# Changing side chains on a minibinder for a bacterial FeoA-like protein

The target was a bacterial ferrous iron transporter FeoA-like domain-containing protein.

Target sequence: MHNREDIIPLAELRAGQKARVIYTSVYGRGLLQHLADMGISEGSEIEVIAPGRPGPFLIEIKNTSLAIGQGIANKIMVDQKV

Starting minibinder: SEEEEEEGSIPIDPPMLREIKEEFLKLGRVIRRHKEREGRPFTMESLKRILRRAARALRISKRHTEKIVAFVERELQ

Backbone model:
């Protein structure tokens, strides 16, 4: 419990956890535009439906369910203190 | 080379490492601004933990991670 960070990769959230997107392009500029086209941008509030271990990472954003790959989920930094 | 790469880590050449260092510096600035806006404490030790966690998620070797973390710490001081 000591030193638990509130800002973590999206891929590390559990089902039912909510978070706010802080940064979407830790590496790879093309990813930023692709995420924006899907409605994922800095400041977006998301909820994890299924963490995808195994399988795709399922999230809800703006009442829409999205499936994203684990690689993409690892590149999105979120703040889990919502 | 004589240095072992971690199993499963991505290969990184010097130009790529420079690009990653700059992205992690931007991430550090974003985190600092975010914490300041929310009135939450920002510490270098907390940032380093976040950066190391982000690097692990991207499969960056420990060796390269420490170079990235040191670069960001220096630039944000």
């Amino acid at each position: 419990m000591h030193n638990r960070e509130d800002i973590i990769p999206l891929a590390e959230l559990r089902a039912g956890q909510k978070a706010r997107v802080i940064y979407t392009s830790v590496y790879g500029r093309g990813l930023l535009q692709h995420l924006a086209d899907m409605g994922i941008s800095e400041g977006s509030e998301i909820e994890v439906i299924a963490p995808g271990r195994p399988g795709p990472f399922l999230i809800e954003i703006k009442n829409t369910s999205l499936a994203i790959g684990q690689g993409i989920a690892n590149k999105i930094m979120v703040d889990q203190k919502v | 080379s004589e240095e072992e790469e971690e199993e499963g880590s991505i290969p990184i050449d010097p130009p790529m490492l420079r690009e990653i260092k700059e992205e992690f510096l931007k991430l550090g600035r974003v985190i600092r601004r975010h914490k300041e806006r929310e009135g939450r404490p920002f510490t270098m030790e907390s940032l380093k933990r976040i950066l190391r966690r982000a690097a692990r998620a991207l499969r960056i070797s420990k060796r390269h991670t420490e170079k990235i973390v040191a670069f960001v710490e220096r630039e944000l001081q």

All structures and binding effects described here were computed, and only experiments could confirm them.

## K67E

Predicted affinity was higher with K67E, and this mutant became the working design. The position lay in the binder's third helix, where neither lysine nor glutamate made steady contact with the target. Elsewhere, binder V30 lost its contact with target I22. These contacts did not explain the gain, though reversing a charge can act indirectly on a fold or its electrostatics.

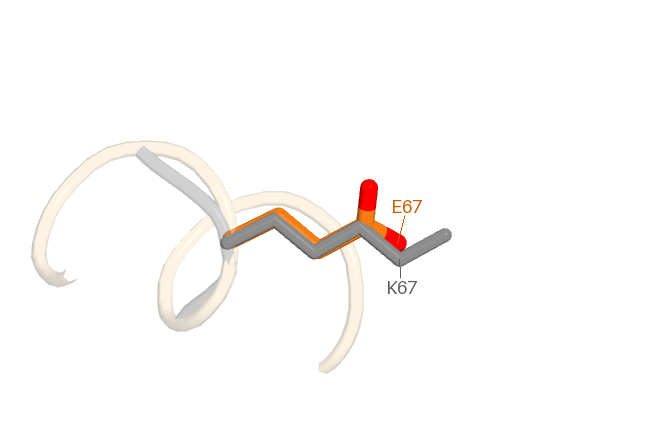
K67E, with no target residue near enough to draw; close-ups show the old side chain in gray, the new one in orange and target residues in blue. The close-ups each come from a single predicted structure, whose polar contacts are dashed; the text counts only contacts that most of the models share.

## I31Y

I31Y was expected to reduce affinity sharply and was dropped. The isoleucine, in the binder's first helix, had rested against target I7. With tyrosine there, the model could not place the binder reliably. A long, polar-tipped ring may not have fitted a space suited to a compact aliphatic group.

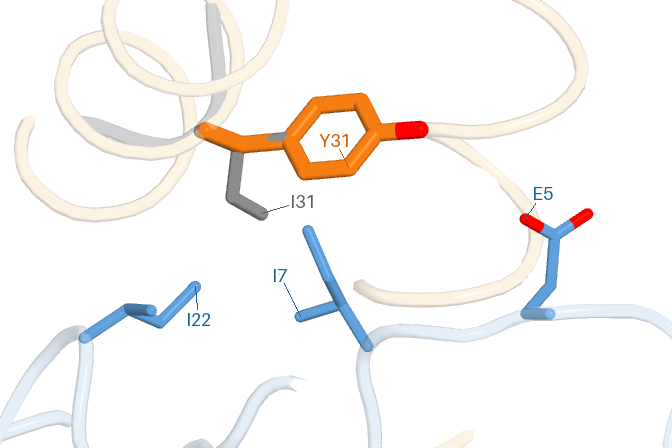
I31Y overlaid on the earlier design's pose, with target E5, I7 and I22.

## E38D

E38D left predicted affinity about the same and was not kept. The glutamate, late in the first helix, had no steady partner in the working design, whereas aspartate sat near the like charge of target D79. Meanwhile, binder R40 and R49 were no longer close to the target's positive K81 and R4, respectively. These electrostatic effects may have canceled.

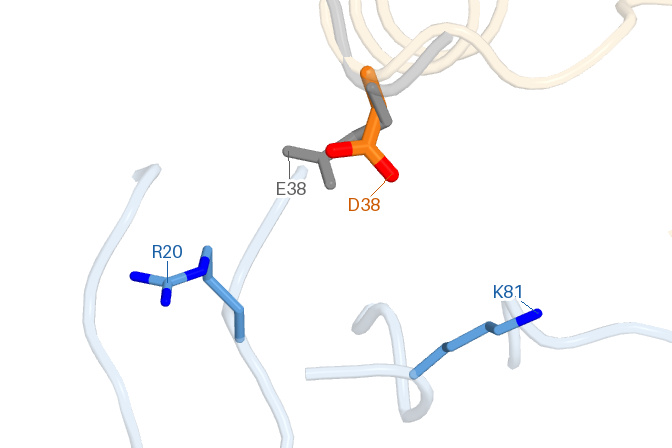
E38D with target R20 and K81.

## L27W

By the model, L27W was far less likely to bind, so leucine stayed. From the first helix it had lain against target Y23 and M77, and the tryptophan mutant gave no trustworthy arrangement of the complex. Tryptophan is also hydrophobic, but its rigid double ring was probably too large for this spot.

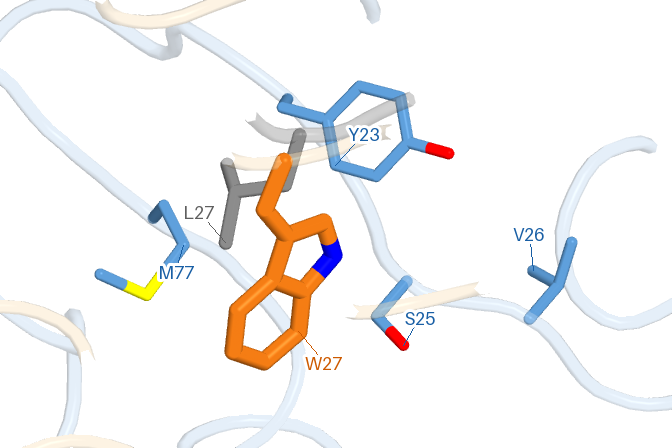
L27W with target Y23, S25, V26 and M77.

## F24W

Predicted affinity was much lower for F24W, which was set aside. The first-helix phenylalanine had touched V26 in a target loop. Tryptophan kept that contact and hydrogen-bonded to the V26 backbone, while binder E23 gained contacts with target Y23 and S25. However, binder L58 lost its hold on V26. The larger ring may have disturbed the hydrophobic fit around that valine at a cost the new bonds could not repay.

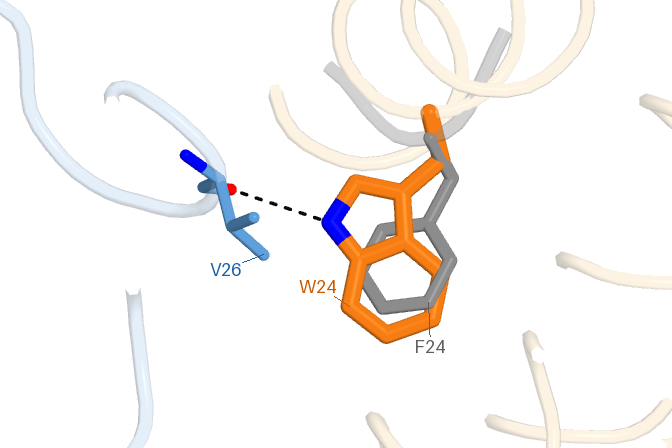
F24W beside target V26.

## A57D

A57D was expected to reduce affinity greatly and went no further. The alanine, in the second helix, had nestled against target P9 and N74. With aspartate, the binder's position became uncertain. A carboxylate is costly to bury, and the target's acidic E12 nearby may have made it even less welcome.

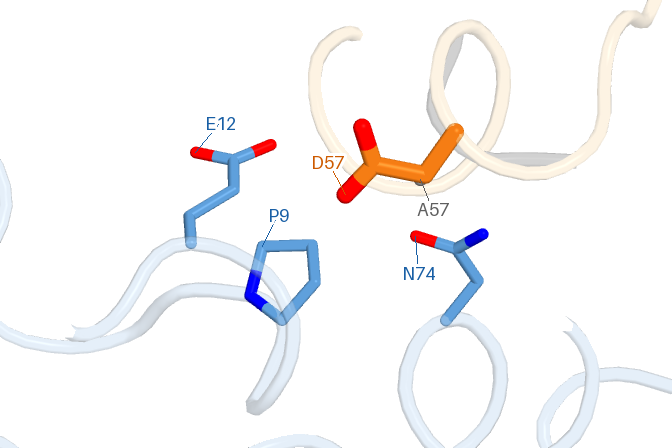
A57D overlaid on the earlier design's pose, with target P9, E12 and N74.

## E23D

The model rated E23D more likely to bind, and it joined K67E in the working design. This first-helix glutamate had hydrogen-bonded to target Y23 through both its backbone and its side chain, and had touched target V26. Aspartate retained the backbone bond and the V26 contact but gave up the side-chain bond. The gain had no clear explanation in the contacts, though it suggested that the lost bond was dispensable.

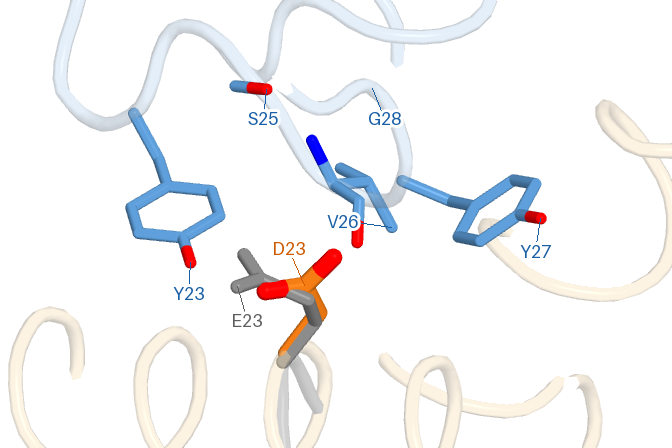
E23D with target Y23, S25, V26, Y27 and G28.

## L27F/R33Q/I50M

Predicted affinity was lower for L27F/R33Q/I50M, so none of these changes was retained. Phenylalanine kept the leucine's contacts with target Y23 and M77 and also reached I7. In the second helix, methionine met target E5 and I7 as isoleucine had, and position 33 had no steady partner in either form. Binder K35 also gained a salt bridge to target D6. Crowding by the ring would fit the L27W result, but no change was isolated here.

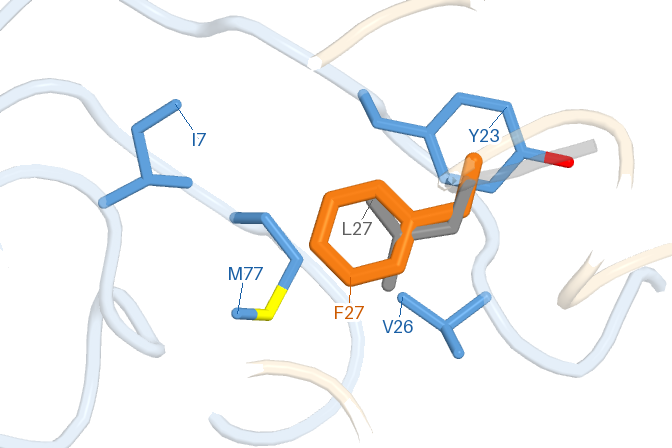
L27F with target I7, Y23, V26 and M77.

## E19F/R49V/A54S

E19F/R49V/A54S was expected to reduce affinity and was discarded. In the second helix, valine gave up the arginine's salt bridge to target E5, and serine put a polar group against target M77, where alanine had been. In the first helix, phenylalanine settled on target Y27, which glutamate had only grazed, but binder M16 and I20 lost contact with that ring. Any of these trades could have outweighed the hydrogen bonds that binder D23 gained to target Y23 and S25.

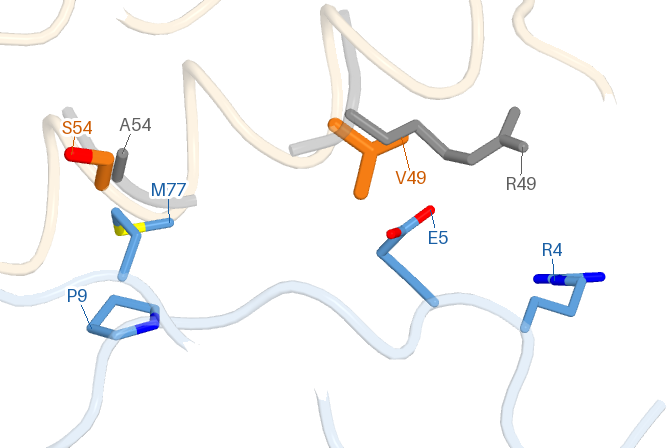
R49V and A54S with target R4, E5, P9 and M77.

## M16Y/R40E/R49Q

The mutant M16Y/R40E/R49Q was less likely to bind, by the model, and was not adopted. Tyrosine preserved the methionine's contact with target Y27. R40, in the binder loop after the first helix, had formed salt bridges with target D6 and D79, whereas glutamate paired with K81. Glutamine at 49 only brushed target E5, although binder K35 picked up a bridge to it. Removing positive charge from this acidic region was a plausible cause of the decline.

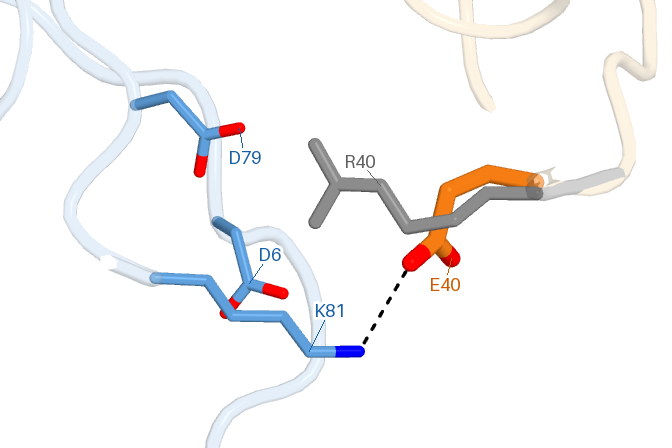
R40E with target D6, D79 and K81.

## L27F/V30M/L58F

With L27F/V30M/L58F, predicted affinity was far lower, and the working design stood. F27 again added target I7 to its contacts. Residue 30, in the first helix, moved from target Y23 to E42. Residue 58, in the second helix, kept target K75 but traded V26 for S25 and N74. All these side chains had grown, and together they may have overfilled the interface.

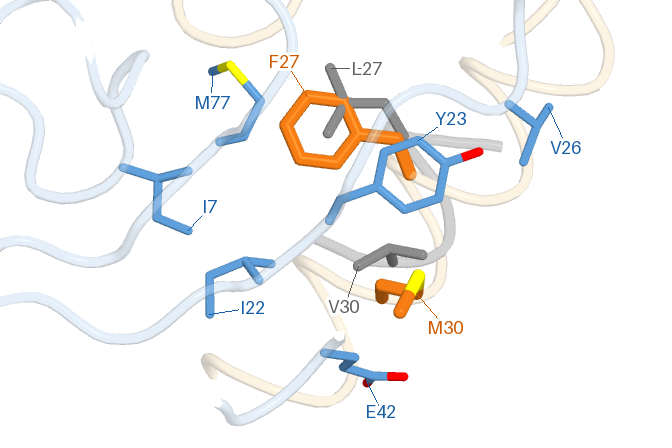
L27F and V30M with target I7, I22, Y23, V26, E42 and M77.

## K35N

K35N made no real difference to predicted affinity, so lysine remained. Both side chains, near the end of the first helix, merely skimmed target I7. The lysine had apparently contributed little that asparagine could take away.

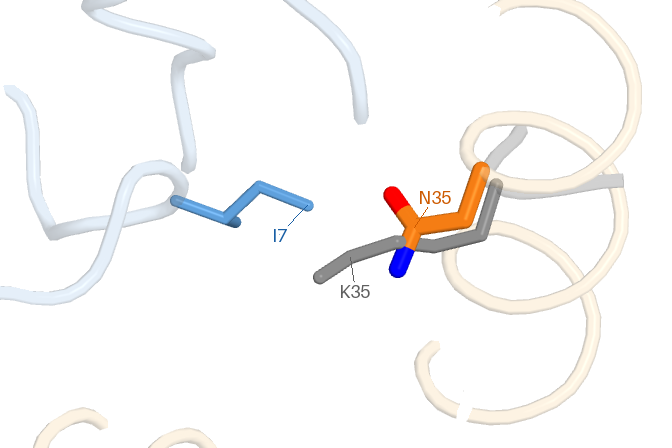
K35N beside target I7.

## E19Q/R40K/L58A

E19Q/R40K/L58A was expected to reduce affinity substantially and was rejected. Glutamine lost the glutamate's faint contact with target Y27 and R29, while lysine preserved the salt bridges to target D6 and D79. Alanine could not maintain the leucine's contacts with target V26 and K75. That missing nonpolar surface was the likeliest cause, though L58A was not tested alone.

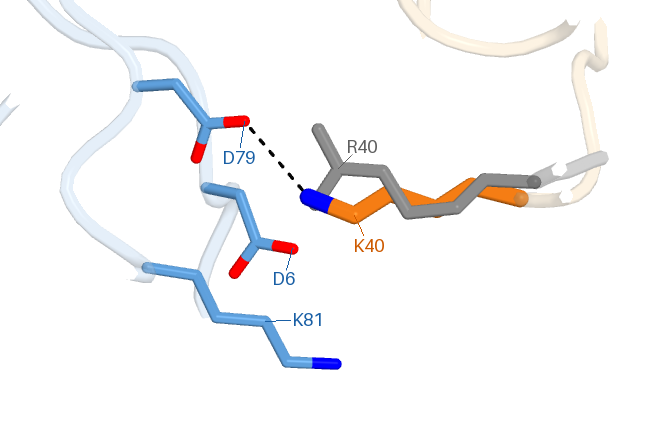
R40K with target D6, D79 and K81.

## I20L/K35R/E36K

Predicted affinity was higher for I20L/K35R/E36K, and all three first-helix changes entered the working design. Leucine kept the isoleucine's contact with target Y27, and position 36 had no steady partner before or after. Where lysine had only skimmed target I7, R35 formed salt bridges with target E5 and D6. Binder E19 also settled against target Y27, and binder R40 gained a hydrogen bond to the backbone of target K81.

Arginine's long reach and broad charged tip suit a cluster of acids, and E36K made the binder more positive still. Better charge matching was thus a reasonable explanation, but the credit belonged to the set.

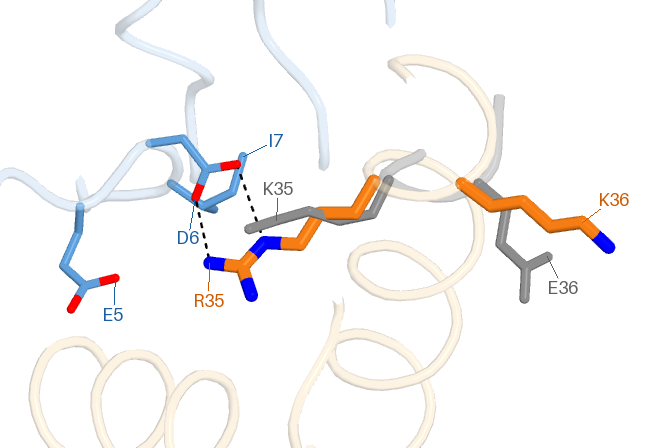
K35R and E36K with target E5, D6 and I7.

## E19K/R35L/R53L

The model judged E19K/R35L/R53L less likely to bind, and it was left behind. K19 still touched target Y27, but L35 exchanged the bridges to target E5 and D6 for contact with I7. In the second helix, R53 had lain along target I8 and P9 and paired with E12, whereas leucine touched only E5. The new nonpolar contacts seemed poor compensation for the lost charge pairs.

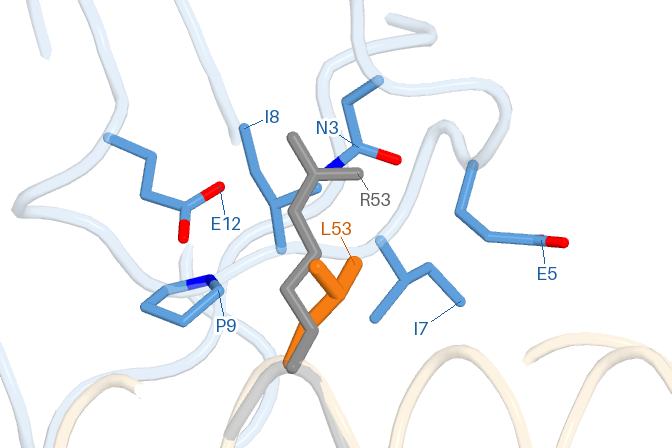
R53L with target N3, E5, I7, I8, P9 and E12.

## P14A

Predicted affinity was essentially unchanged by P14A, which was not carried forward. Neither residue made steady contact with the target from the start of the first helix, consistent with a position that mattered little to the interface.

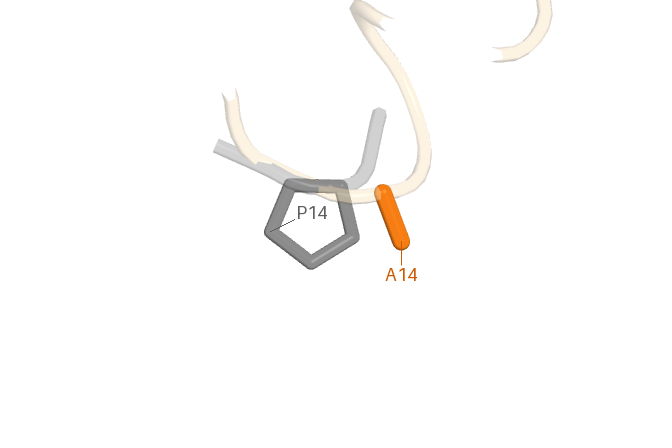
P14A, with no target residue near enough to draw.

## R49K

R49K was about as likely to bind as the working design, by the model, and arginine was retained. Lysine kept the salt bridge to target E5 and also lay against that residue. Either positive side chain appeared to serve.

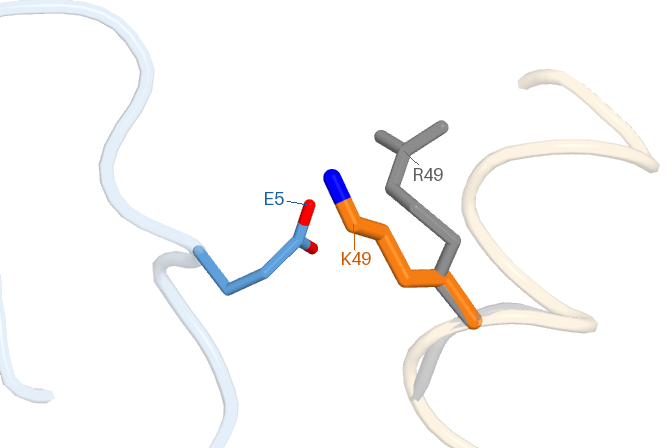
R49K beside target E5.

## I50N/R53I/L58Y

Predicted affinity was much lower with I50N/R53I/L58Y, and these second-helix changes were abandoned. N50 left target E5, stayed on I7, and hydrogen-bonded to D6 and the I7 backbone. I53 touched target D6 and I7 in place of I8, P9 and E12, losing the salt bridge. Y58 kept target V26 and K75, adding M77 and a bond to the K75 backbone.

Elsewhere, binder L27 lost target M77, and binder H34 switched its hydrogen bond from target D79 to E42. The binder seemed to have shifted, gaining polar bonds at the expense of its earlier fit.

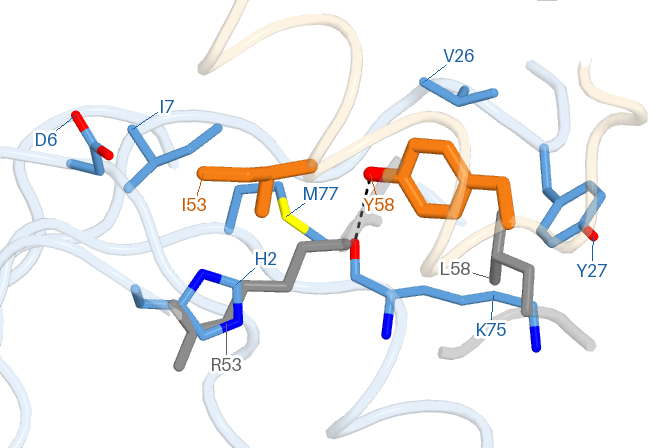
L58Y and R53I with target H2, D6, I7, V26, Y27, K75 and M77.

## K26Y/L27R/A57S

K26Y/L27R/A57S was expected to reduce affinity severely, so the working design was kept. In the first helix, tyrosine held the lysine's contact with target Y23 and added V26, while R27 kept Y23 but lost M77. Serine stayed against target P9 and N74 and hydrogen-bonded to the latter. Binder F24 and L58 both lost target V26. Placing a charge at the hydrophobic position 27 may have unsettled the core, though the changes could not be separated.

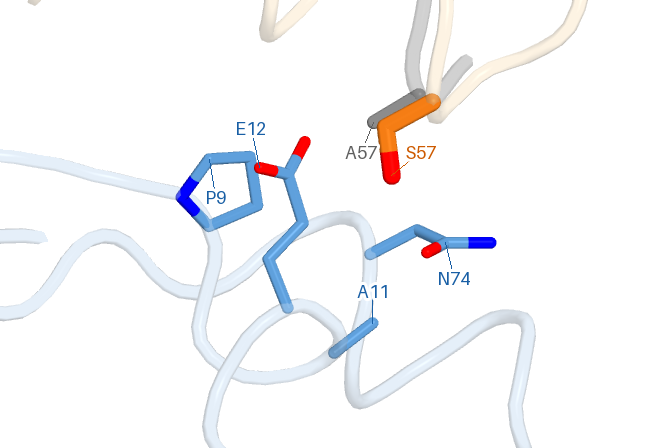
A57S with target P9, A11, E12 and N74.

## The final design

The best design overall carried I20L/E23D/K35R/E36K/K67E. Its predicted affinity was much higher than that of the starting design, and its interface was modelled with confidence.

Final sequence: SEEEEEEGSIPIDPPMLRELKEDFLKLGRVIRRHRKREGRPFTMESLKRILRRAARALRISKRHTEEIVAFVERELQ

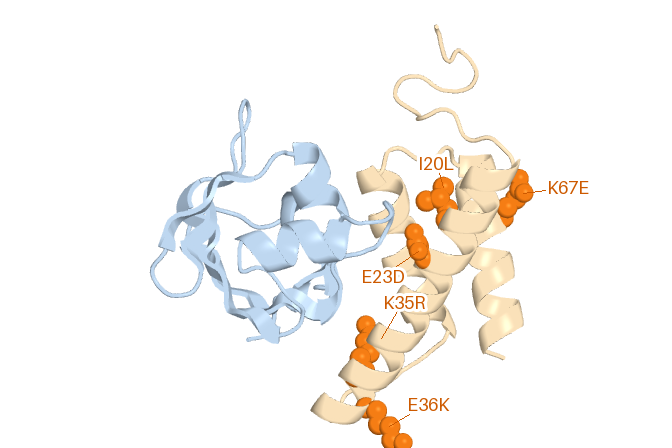
The final complex, with the target in pale blue, the binder in pale orange and side chains that differ from the start as orange spheres.

## What this target wants from a binder

The predictions favored a closely fitted hydrophobic core. Binder L27 lay against target Y23 and M77, I31 against I7, and F24 and L58 against V26. Binder V30 and I50 extended this surface to target I22 and I7, and M16, E19 and L20 covered target Y27. Small alanines at binder positions 54 and 57 sat against target M77 and P9/N74, respectively.

Around that core, the model favored positive side chains facing the target's acids: binder R35 for E5 and D6, R40 for D6 and D79, arginine or lysine at 49 for E5, and R53 for E12. Binder H34 added a hydrogen bond to target D79. Aspartate at binder position 23 and glutamate at 67 were also preferred, for reasons the contacts did not reveal.

The clearest changes to avoid were larger rings at binder positions 24, 27 and 31 and aspartate at 57, each of which sharply lowered predicted affinity on its own. Replacing L58 or removing salt-bridging charges also looked unfavorable, although that evidence came only from combined changes. Extra hydrogen bonds did not rescue mutants that disturbed the hydrophobic fit.